The target was a DUF2188 domain-containing protein from Cupriavidus.

Target sequence: MTTQIQVVPYRDGWDVIHEGARYADSHHADREVAVMAGTVLARGEGATLVTYDRAGRECGRVDYATRAVGALA

Starting nanobody (VHH), numbered sequentially along the chain: EVQLLESGGGEVQPGGSLRLSCAASGSTSTLFLESWYRQAPGKQREWVSTIANVGDTAYAESVKGRFTISRDNAKNTLYLQMSSLRAEDTAVYYCARQDLSLRKRRRGKLYWGQGTLVTVKP

Modelled complex:
Amino acid sequence: MTTQIQVVPYRDGWDVIHEGARYADSHHADREVAVMAGTVLARGEGATLVTYDRAGRECGRVDYATRAVGALA
Amino acid sequence: EVQLLESGGGEVQPGGSLRLSCAASGSTSTLFLESWYRQAPGKQREWVSTIANVGDTAYAESVKGRFTISRDNAKNTLYLQMSSLRAEDTAVYYCARQDLSLRKRRRGKLYWGQGTLVTVKP
């Protein structure tokens, strides 16, 4: 259901990759740029963005799936 | 194909201000990031700031509070307002555009401008 997009350390920088994908969507030297790329993609797809630190530990998780939270008639 | 053209560079004294522009032309994705990078002589190109076409911004720590990235969507033009300039800000400044591809899981294209020189003189 919900797609997961990950920002993970890779070599001297950071990969933005869909969970389970064989290849990264993009690679960035600077983590802030990678997080912004991941955020734009996650927001556009309604995905969950999961960010990791340099040691590979999860350090952020934001769900961009639109939720319809309203009073049902 | 996207073409990027920077302008607005020049000489300024320490503490001064400049505004850089990057005019974009050509076909593009509906989602993209636009960035400023800079390269001083003998140094690696370093990231300065990024704006997403949906409004989010980020800055390198060395420029926070002094530089402001913005965009005029009607003119398809990226700006960098630089203030409180220092000698270490001297560099060739480049704009870059990273197209993003929704649900295609393929790398979008990365485009670079040719650069504009900023010199902060004592």
């Amino acid at each position: 259901m919900t797609t997961q997009i990950q920002v993970v350390p890779y070599r001297d920088g950071w990969d933005v990759i869909h969970e389970g994908a064989r290849y990264a969507d993009s690679h960035h030297a600077d983590r802030e740029v990678a997080v912004m790329a991941g955020t734009v993609l996650a927001r556009g797809e309604g995905a969950t963005l999961v960010t990791y630190d340099r040691a590979g530990r999860e350090c952020g998780r934001v769900d961009y799936a639109t939720r319809a939270v309203g009073a049902l008639a | 194909e996207v073409q990027l053209l920077e302008s607005g560079g020049g000489e300024v004294q320490p503490g001064g201000s400049l505004r850089l522009s990057c005019a974009a032309s050509g076909s593009t994705s509906t989602l993209f990031l636009e960035s400023w990078y800079r390269q001083a002589p003998g140094k690696q190109r370093e990231w300065v700031s990024t704006i997403a076409n949906v409004g989010d911004t980020a800055y390198a720590e060395s420029v926070k509070g002094r530089f402001t990235i913005s965009r005029d969507n009607a003119k398809n033009t990226l700006y960098l307002q630089m203030s409180s300039l220092r000698a270490e800000d001297t560099a060739v400044y480049y704009c870059a555009r990273q197209d993003l591809s929704l649900r295609k899981r393929r790398r979008g294209k990365l485009y670079w401008g040719q650069g504009t020189l900023v010199t902060v003189k004592p």

All structures and effects described here were computed by a model that predicts and rates the interface, not measured.

The first variant put I51T into the starting nanobody, which served as the initial template. Ile51, in CDR2, only grazed the target's Met36. Predicted binding was essentially unchanged. Threonine made the same marginal contact, and although binder Leu31 and Val54 now reached target Leu72, this brought no evident benefit.

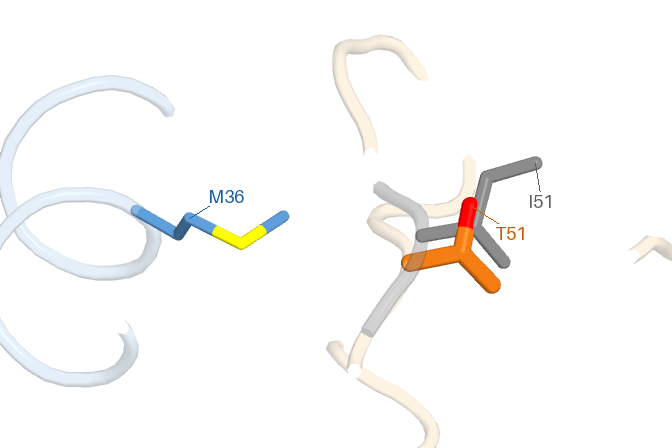
I51T near target Met36, with the old side chain in gray, the new one in orange and target residues in blue. The close-ups each come from a single predicted structure, whose polar contacts are dashed; some don't hold up in repeat predictions, and the text doesn't count them.

L102D replaced a CDR3 leucine that rested against target Gly44. By the model, this variant was about as likely to bind as the template. The aspartate only brushed target Asp25, Leu41 and Glu45, which suggests that the leucine side chain had contributed little at this stage.

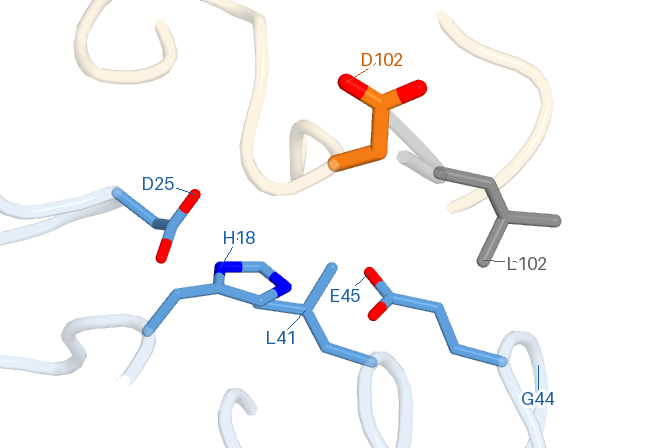
L102D with target His18, Asp25, Leu41, Gly44 and Glu45.

R105G/L110V changed CDR3 at Arg105, which lay against target His18, and at Leu110, which had no consistent contact. The pair was computed to be neutral, and the template stayed. Gly105 sat at the fringe of target Ala24 and Asp25, so the arginine's contact with His18 looked dispensable in this setting.

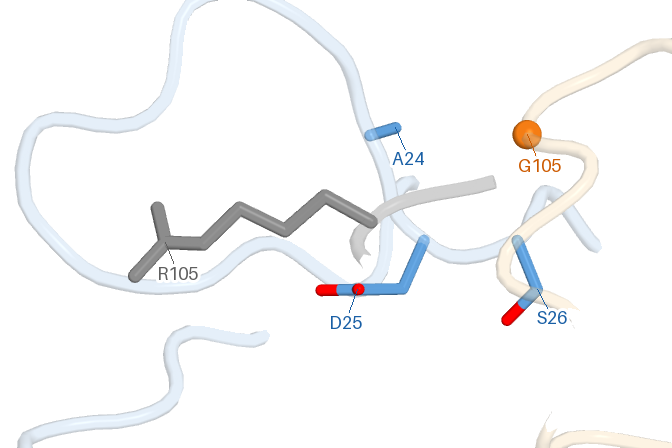
R105G with target Ala24, Asp25 and Ser26, the old binder overlaid on the new pose.

D56V replaced the CDR2 aspartate that formed a salt bridge with target Arg43. The result was a poorer predicted binder, which the model could not place reliably on the target. Valine cannot pair with a positive charge, so loss of the salt bridge is a plausible cause.

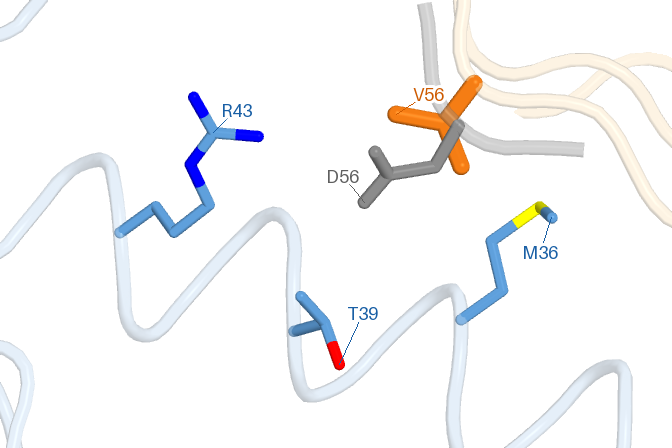
D56V with target Met36, Thr39 and Arg43.

T50L/V54Q also lay in CDR2, where Thr50 contacted target Met36 and Val54 skimmed target Val40 and Arg43. The likelihood of binding hardly moved in the model. Leu50 covered target Val33 as well as Met36, Gln54 leaned on Arg43 and hydrogen-bonded to it, and binder Asp56 met Met36. The extra contacts gave no net advantage, and neither edit was kept.

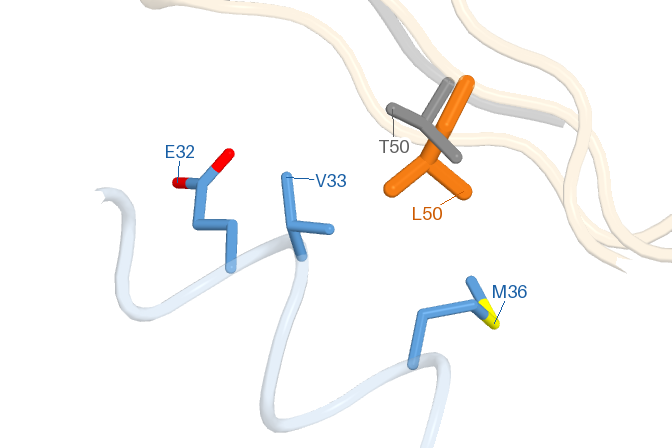
T50L with target Glu32, Val33 and Met36.

R107P replaced a CDR3 arginine that made only glancing contact with target Ala24 and Asp25. This edit was computed to be favorable and entered the template. Proline itself stayed at the margin of target Tyr23, Ala24 and Asp25, but binder Thr50, Gln98 and Leu102 gained contacts with target Val33, Ser26 and Glu45, respectively. Because proline restricts the backbone, it may have helped by holding the loop in a suitable shape.

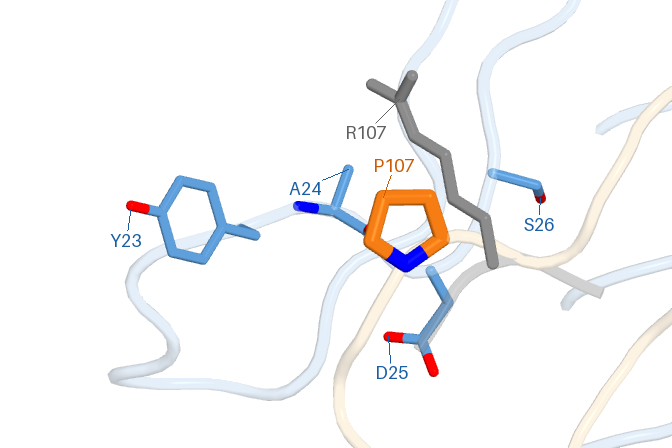
R107P with target Tyr23, Ala24, Asp25 and Ser26.

R105D reversed the charge of Arg105, which in the new template touched target His18 and Ala21. The variant was less likely to bind, by the model. Asp105 found no stable partner, and contact with target Leu41 passed from binder Leu102 to Leu100. In this loop, the aspartate apparently could not replace the contacts it removed.

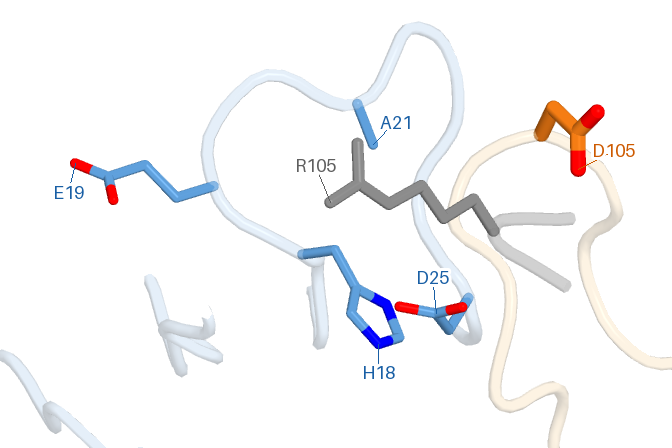
R105D with target His18, Glu19, Ala21 and Asp25.

L100N/R105Y changed the same arginine along with CDR3 Leu100, which sat on Ala37 and Val40 of the target helix. This was a far poorer predicted binder, with no trustworthy bound arrangement to inspect. Placing a polar amide on a nonpolar patch could be costly, but its effect cannot be separated from that of the tyrosine.

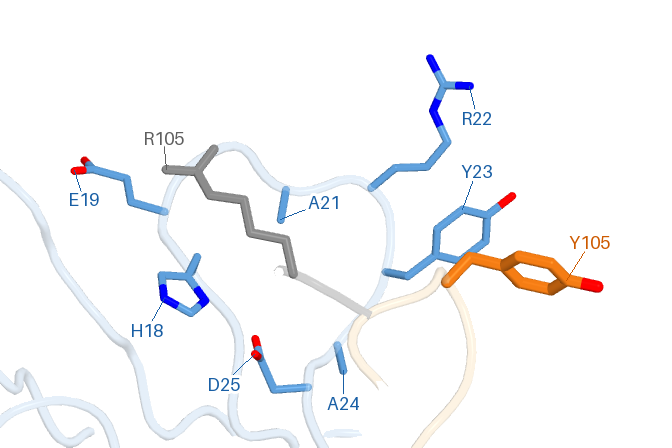
R105Y with target His18, Glu19 and Ala21 through Asp25, the variant overlaid on the template's pose.

Q98L/R105D combined the charge reversal beside target His18 and Ala21 with an edit to CDR3 Gln98, which contacted target Ser26 and His28. The model made this variant more likely to bind, and both edits were carried forward. Leu98 retained the Ser26 contact, while Asp105 now nestled against target Ala21, Arg22 and Tyr23 and hydrogen-bonded to the backbone of Arg22 and Tyr23.

Elsewhere, binder Leu102 gained a backbone hydrogen bond to target His18, and binder Ala58 and Leu100 reached target Glu32 and Leu41, respectively. Binder Arg103 let go of target Glu45, as did Thr50 of target Val33. Since R105D alone had been unfavorable, Leu98 probably let the loop settle where the carboxylate could accept hydrogen bonds from backbone amides. Q98L was not tested by itself.

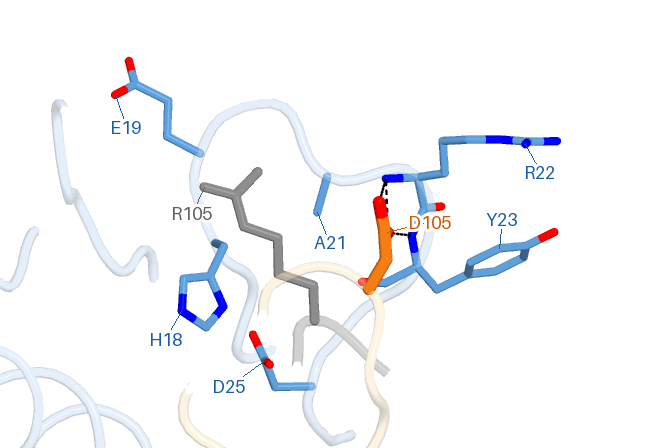
R105D with target His18, Glu19, Ala21, Arg22, Tyr23 and Asp25.

F32Y/T57W enlarged Phe32 in CDR1 and Thr57 in CDR2, which lightly touched target Val40 and Met36, respectively. It was neither a better nor a poorer predicted binder, and was set aside. Both new side chains remained just as peripheral, so the added bulk seems to have found nothing to engage.

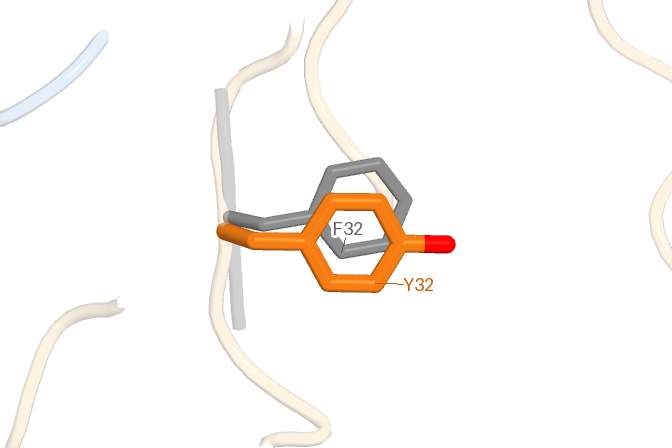
F32Y, with no target residue near enough to be drawn.

I51V/L100H altered Ile51, still at the edge of target Met36, and Leu100, now seated on target Ala37, Val40 and Leu41. The combination was computed to be unfavorable. Val51 remained marginal, while His100 kept the leucine's partners and added hydrogen bonds to target Asp25 and the Ala37 backbone. However, binder Leu102 lost its bond to target His18 and ceded target Gly44 to binder Leu31, and binder Lys104 left target Ala21. Histidine may have made its own contacts at the expense of the rest of the loop.

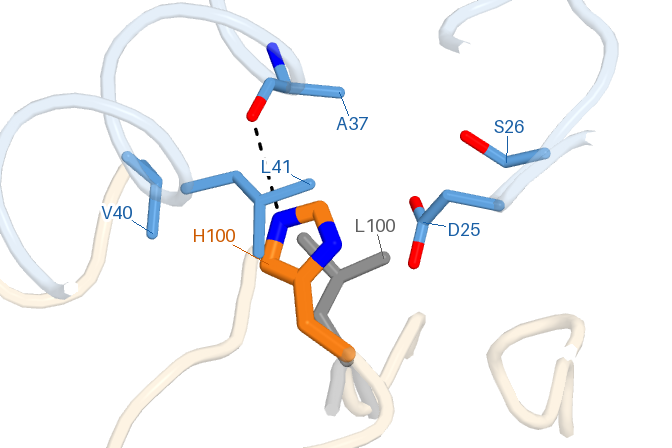
L100H with target Asp25, Ser26, Ala37, Val40 and Leu41.

L100H/R106K paired the same Leu100 replacement with a conservative edit to CDR3 Arg106, which grazed target Asp25. This too was less likely to bind, by the model. Lys106 made no lasting contact, and His100 showed the same interactions as before, with the same losses along CDR3. That shared pattern points to the histidine, although it was never tried alone.

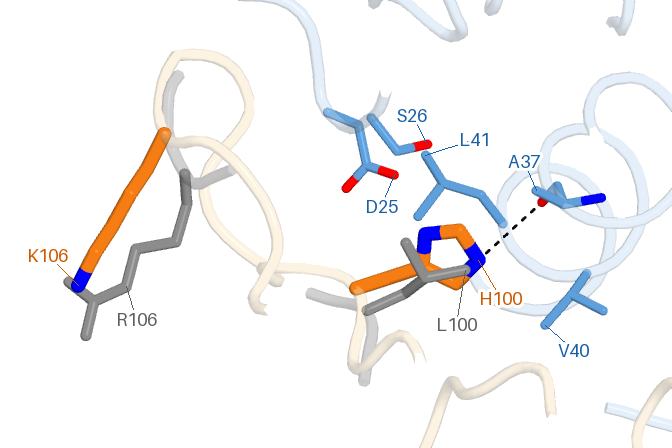
L100H/R106K with target Asp25, Ser26, Ala37, Val40 and Leu41.

R103G/D105G removed the side chains of Arg103, loosely adjacent to target His18 and Asp25, and Asp105, which held the target loop from Ala21 to Tyr23. Predicted binding stayed level, and the template was retained. Gly105 disengaged, binder Leu100 lost target Ala37, and the bond from binder Leu102 to His18 disappeared. Gly103, however, formed a backbone hydrogen bond to target Glu45, which may have offset those losses.

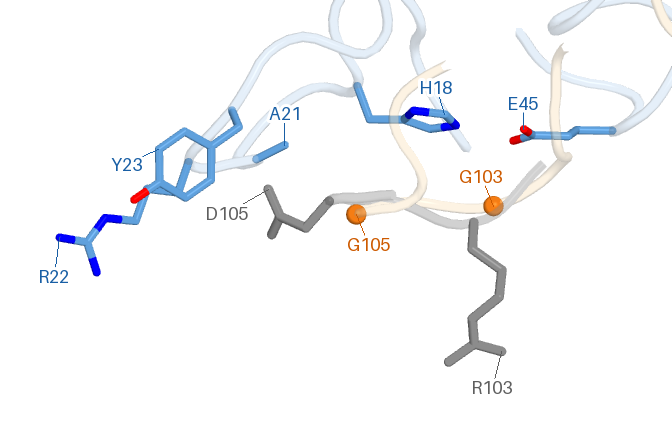
R103G/D105G with target His18, Ala21, Arg22, Tyr23 and Glu45.

K104V shortened a CDR3 lysine that lay across target His18 and Ala21. A poorer predicted binder resulted. Valine reached only His18, and binder Leu102 lost its backbone bond to that residue. A short, branched side chain probably could not span the same surface and may have shifted the neighboring backbone.

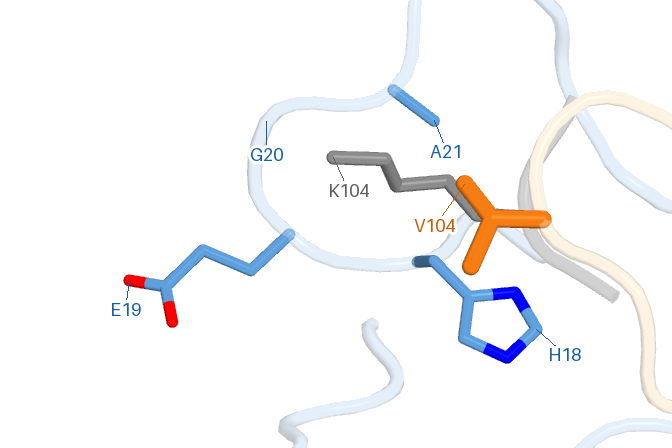
K104V with target His18, Glu19, Gly20 and Ala21.

D105L put a similarly shaped but nonpolar residue in place of the aspartate bonded to the backbone of target Arg22 and Tyr23. The edit was computed to be unfavorable. Leu105 had no persistent contact, and binder Leu102 lost its bond to target His18, although binder Arg103 returned to target Glu45. A leucine side chain cannot accept hydrogen bonds, and it may be harder to accommodate here than glycine had been.

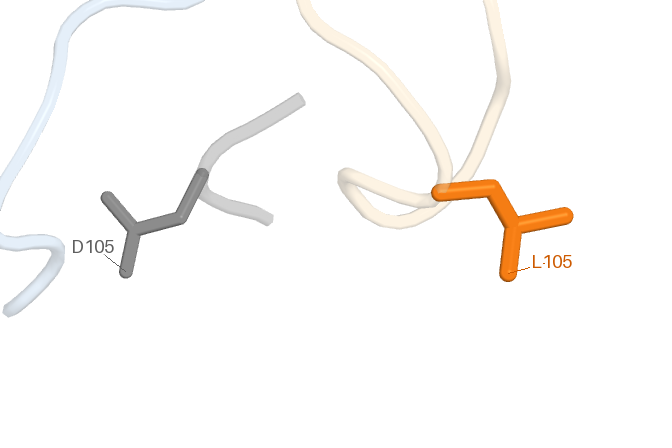
D105L, the old binder overlaid on the new pose, with no target residue near enough to be drawn.

L100F exchanged the leucine on target Ala37, Val40 and Leu41 for a larger hydrophobic residue. By the model, binding became less likely. Phe100 kept those partners and added target Asp25 and Ser26, while binder Leu31 and Leu33 picked up target Gly44 and Val40, respectively. Yet binder Leu102 and Lys104 lost the same contacts as with His100. A ring at this position, whether polar or not, appears to displace the adjoining loop.

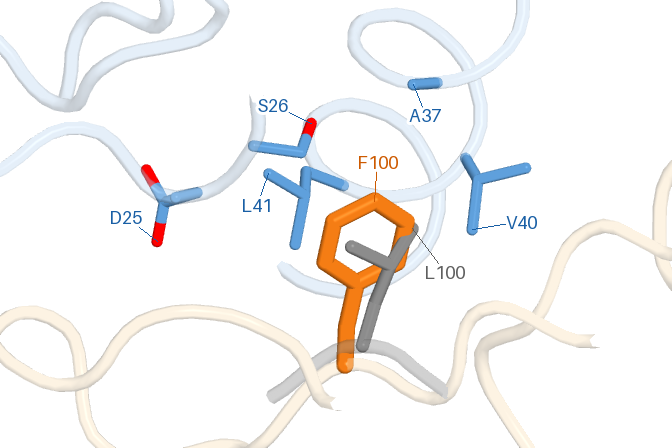
L100F with target Asp25, Ser26, Ala37, Val40 and Leu41.

F32R/T50I changed Phe32, on the fringe of target Val40, and Thr50, which rested on target Met36. This variant was far less likely to bind, by the model. Arg32 had no regular partner, whereas Ile50 touched target Val33 and Met36. Binder Ala52 and Asp56 also gained Met36, binder Leu33 gained Val40, and binder Ala58 lost target Glu32. These contacts do not explain so large a drop, and neither edit can be singled out.

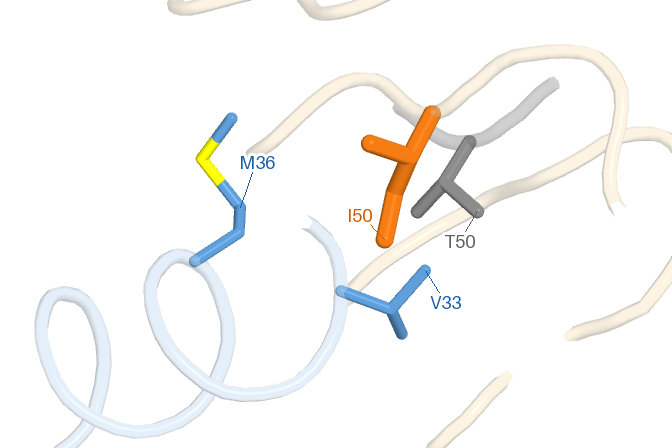
T50I with target Val33 and Met36.

V54Y replaced a CDR2 valine that only just reached target Arg43. It gave a better predicted binder and became the template. Tyr54 lay across target Thr39, Val40 and Arg43, and the neighboring binder Asn53 gained contact with Val40. The broad ring probably covered helix surface that valine was too short to reach. Glutamine, tried earlier alongside T50L, had engaged only Arg43.

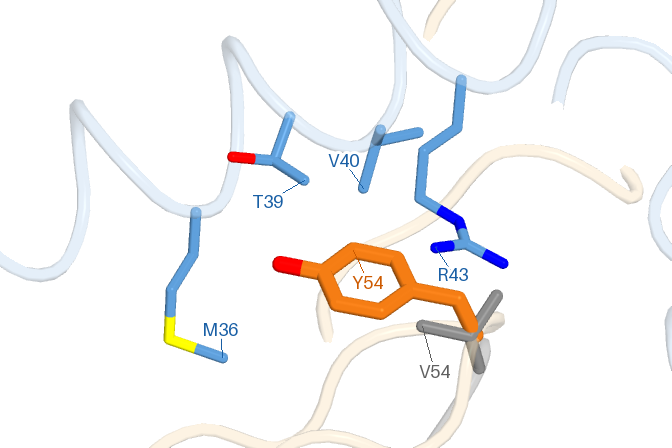
V54Y with target Met36, Thr39, Val40 and Arg43.

The best design overall carried V54Y/Q98L/R105D/R107P. It was a far better predicted binder than the starting nanobody, and its interface was modelled with confidence.

Final sequence: EVQLLESGGGEVQPGGSLRLSCAASGSTSTLFLESWYRQAPGKQREWVSTIANYGDTAYAESVKGRFTISRDNAKNTLYLQMSSLRAEDTAVYYCARLDLSLRKDRPGKLYWGQGTLVTVKP

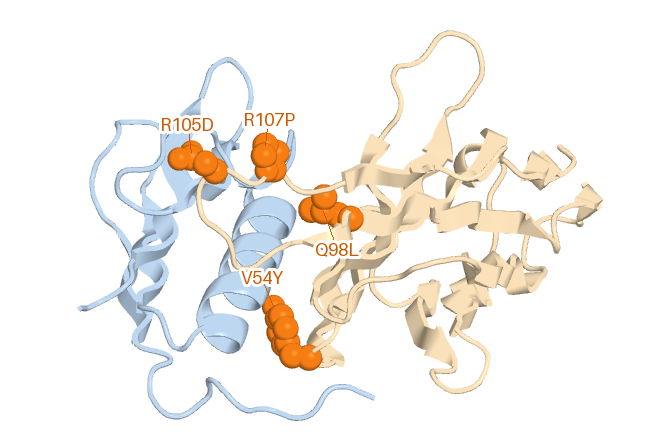
The whole final complex, with the target in pale blue, the binder in pale orange and side chains that differ from the start as orange spheres.

For this target, the predictions favor a binder that covers the helix face with mostly nonpolar side chains. Binder Leu31, Leu33, Thr50 and Leu100 shared target Met36, Ala37, Val40 and Leu41, while framework Trp47 covered target Asp30, Glu32 and Val33. Binder position 54 did best with tyrosine. Position 100 preferred leucine, as every variant with asparagine, histidine or phenylalanine there fared worse. Binder Asp56 is worth keeping over valine, although its early salt bridge was not among the final contacts.

Against the target's His18 and the loop that follows it, the predictions favor a CDR3 with proline at 107, the long lysine at 104, and aspartate at 105 provided that leucine occupies 98. They disfavor Asp105 with Gln98, leucine at 105, valine at 104 and, outside CDR3, the F32R/T50I combination. They also argue against adding bulk merely to gain contacts, since a larger side chain could touch more of the target while its neighbors lost their hold.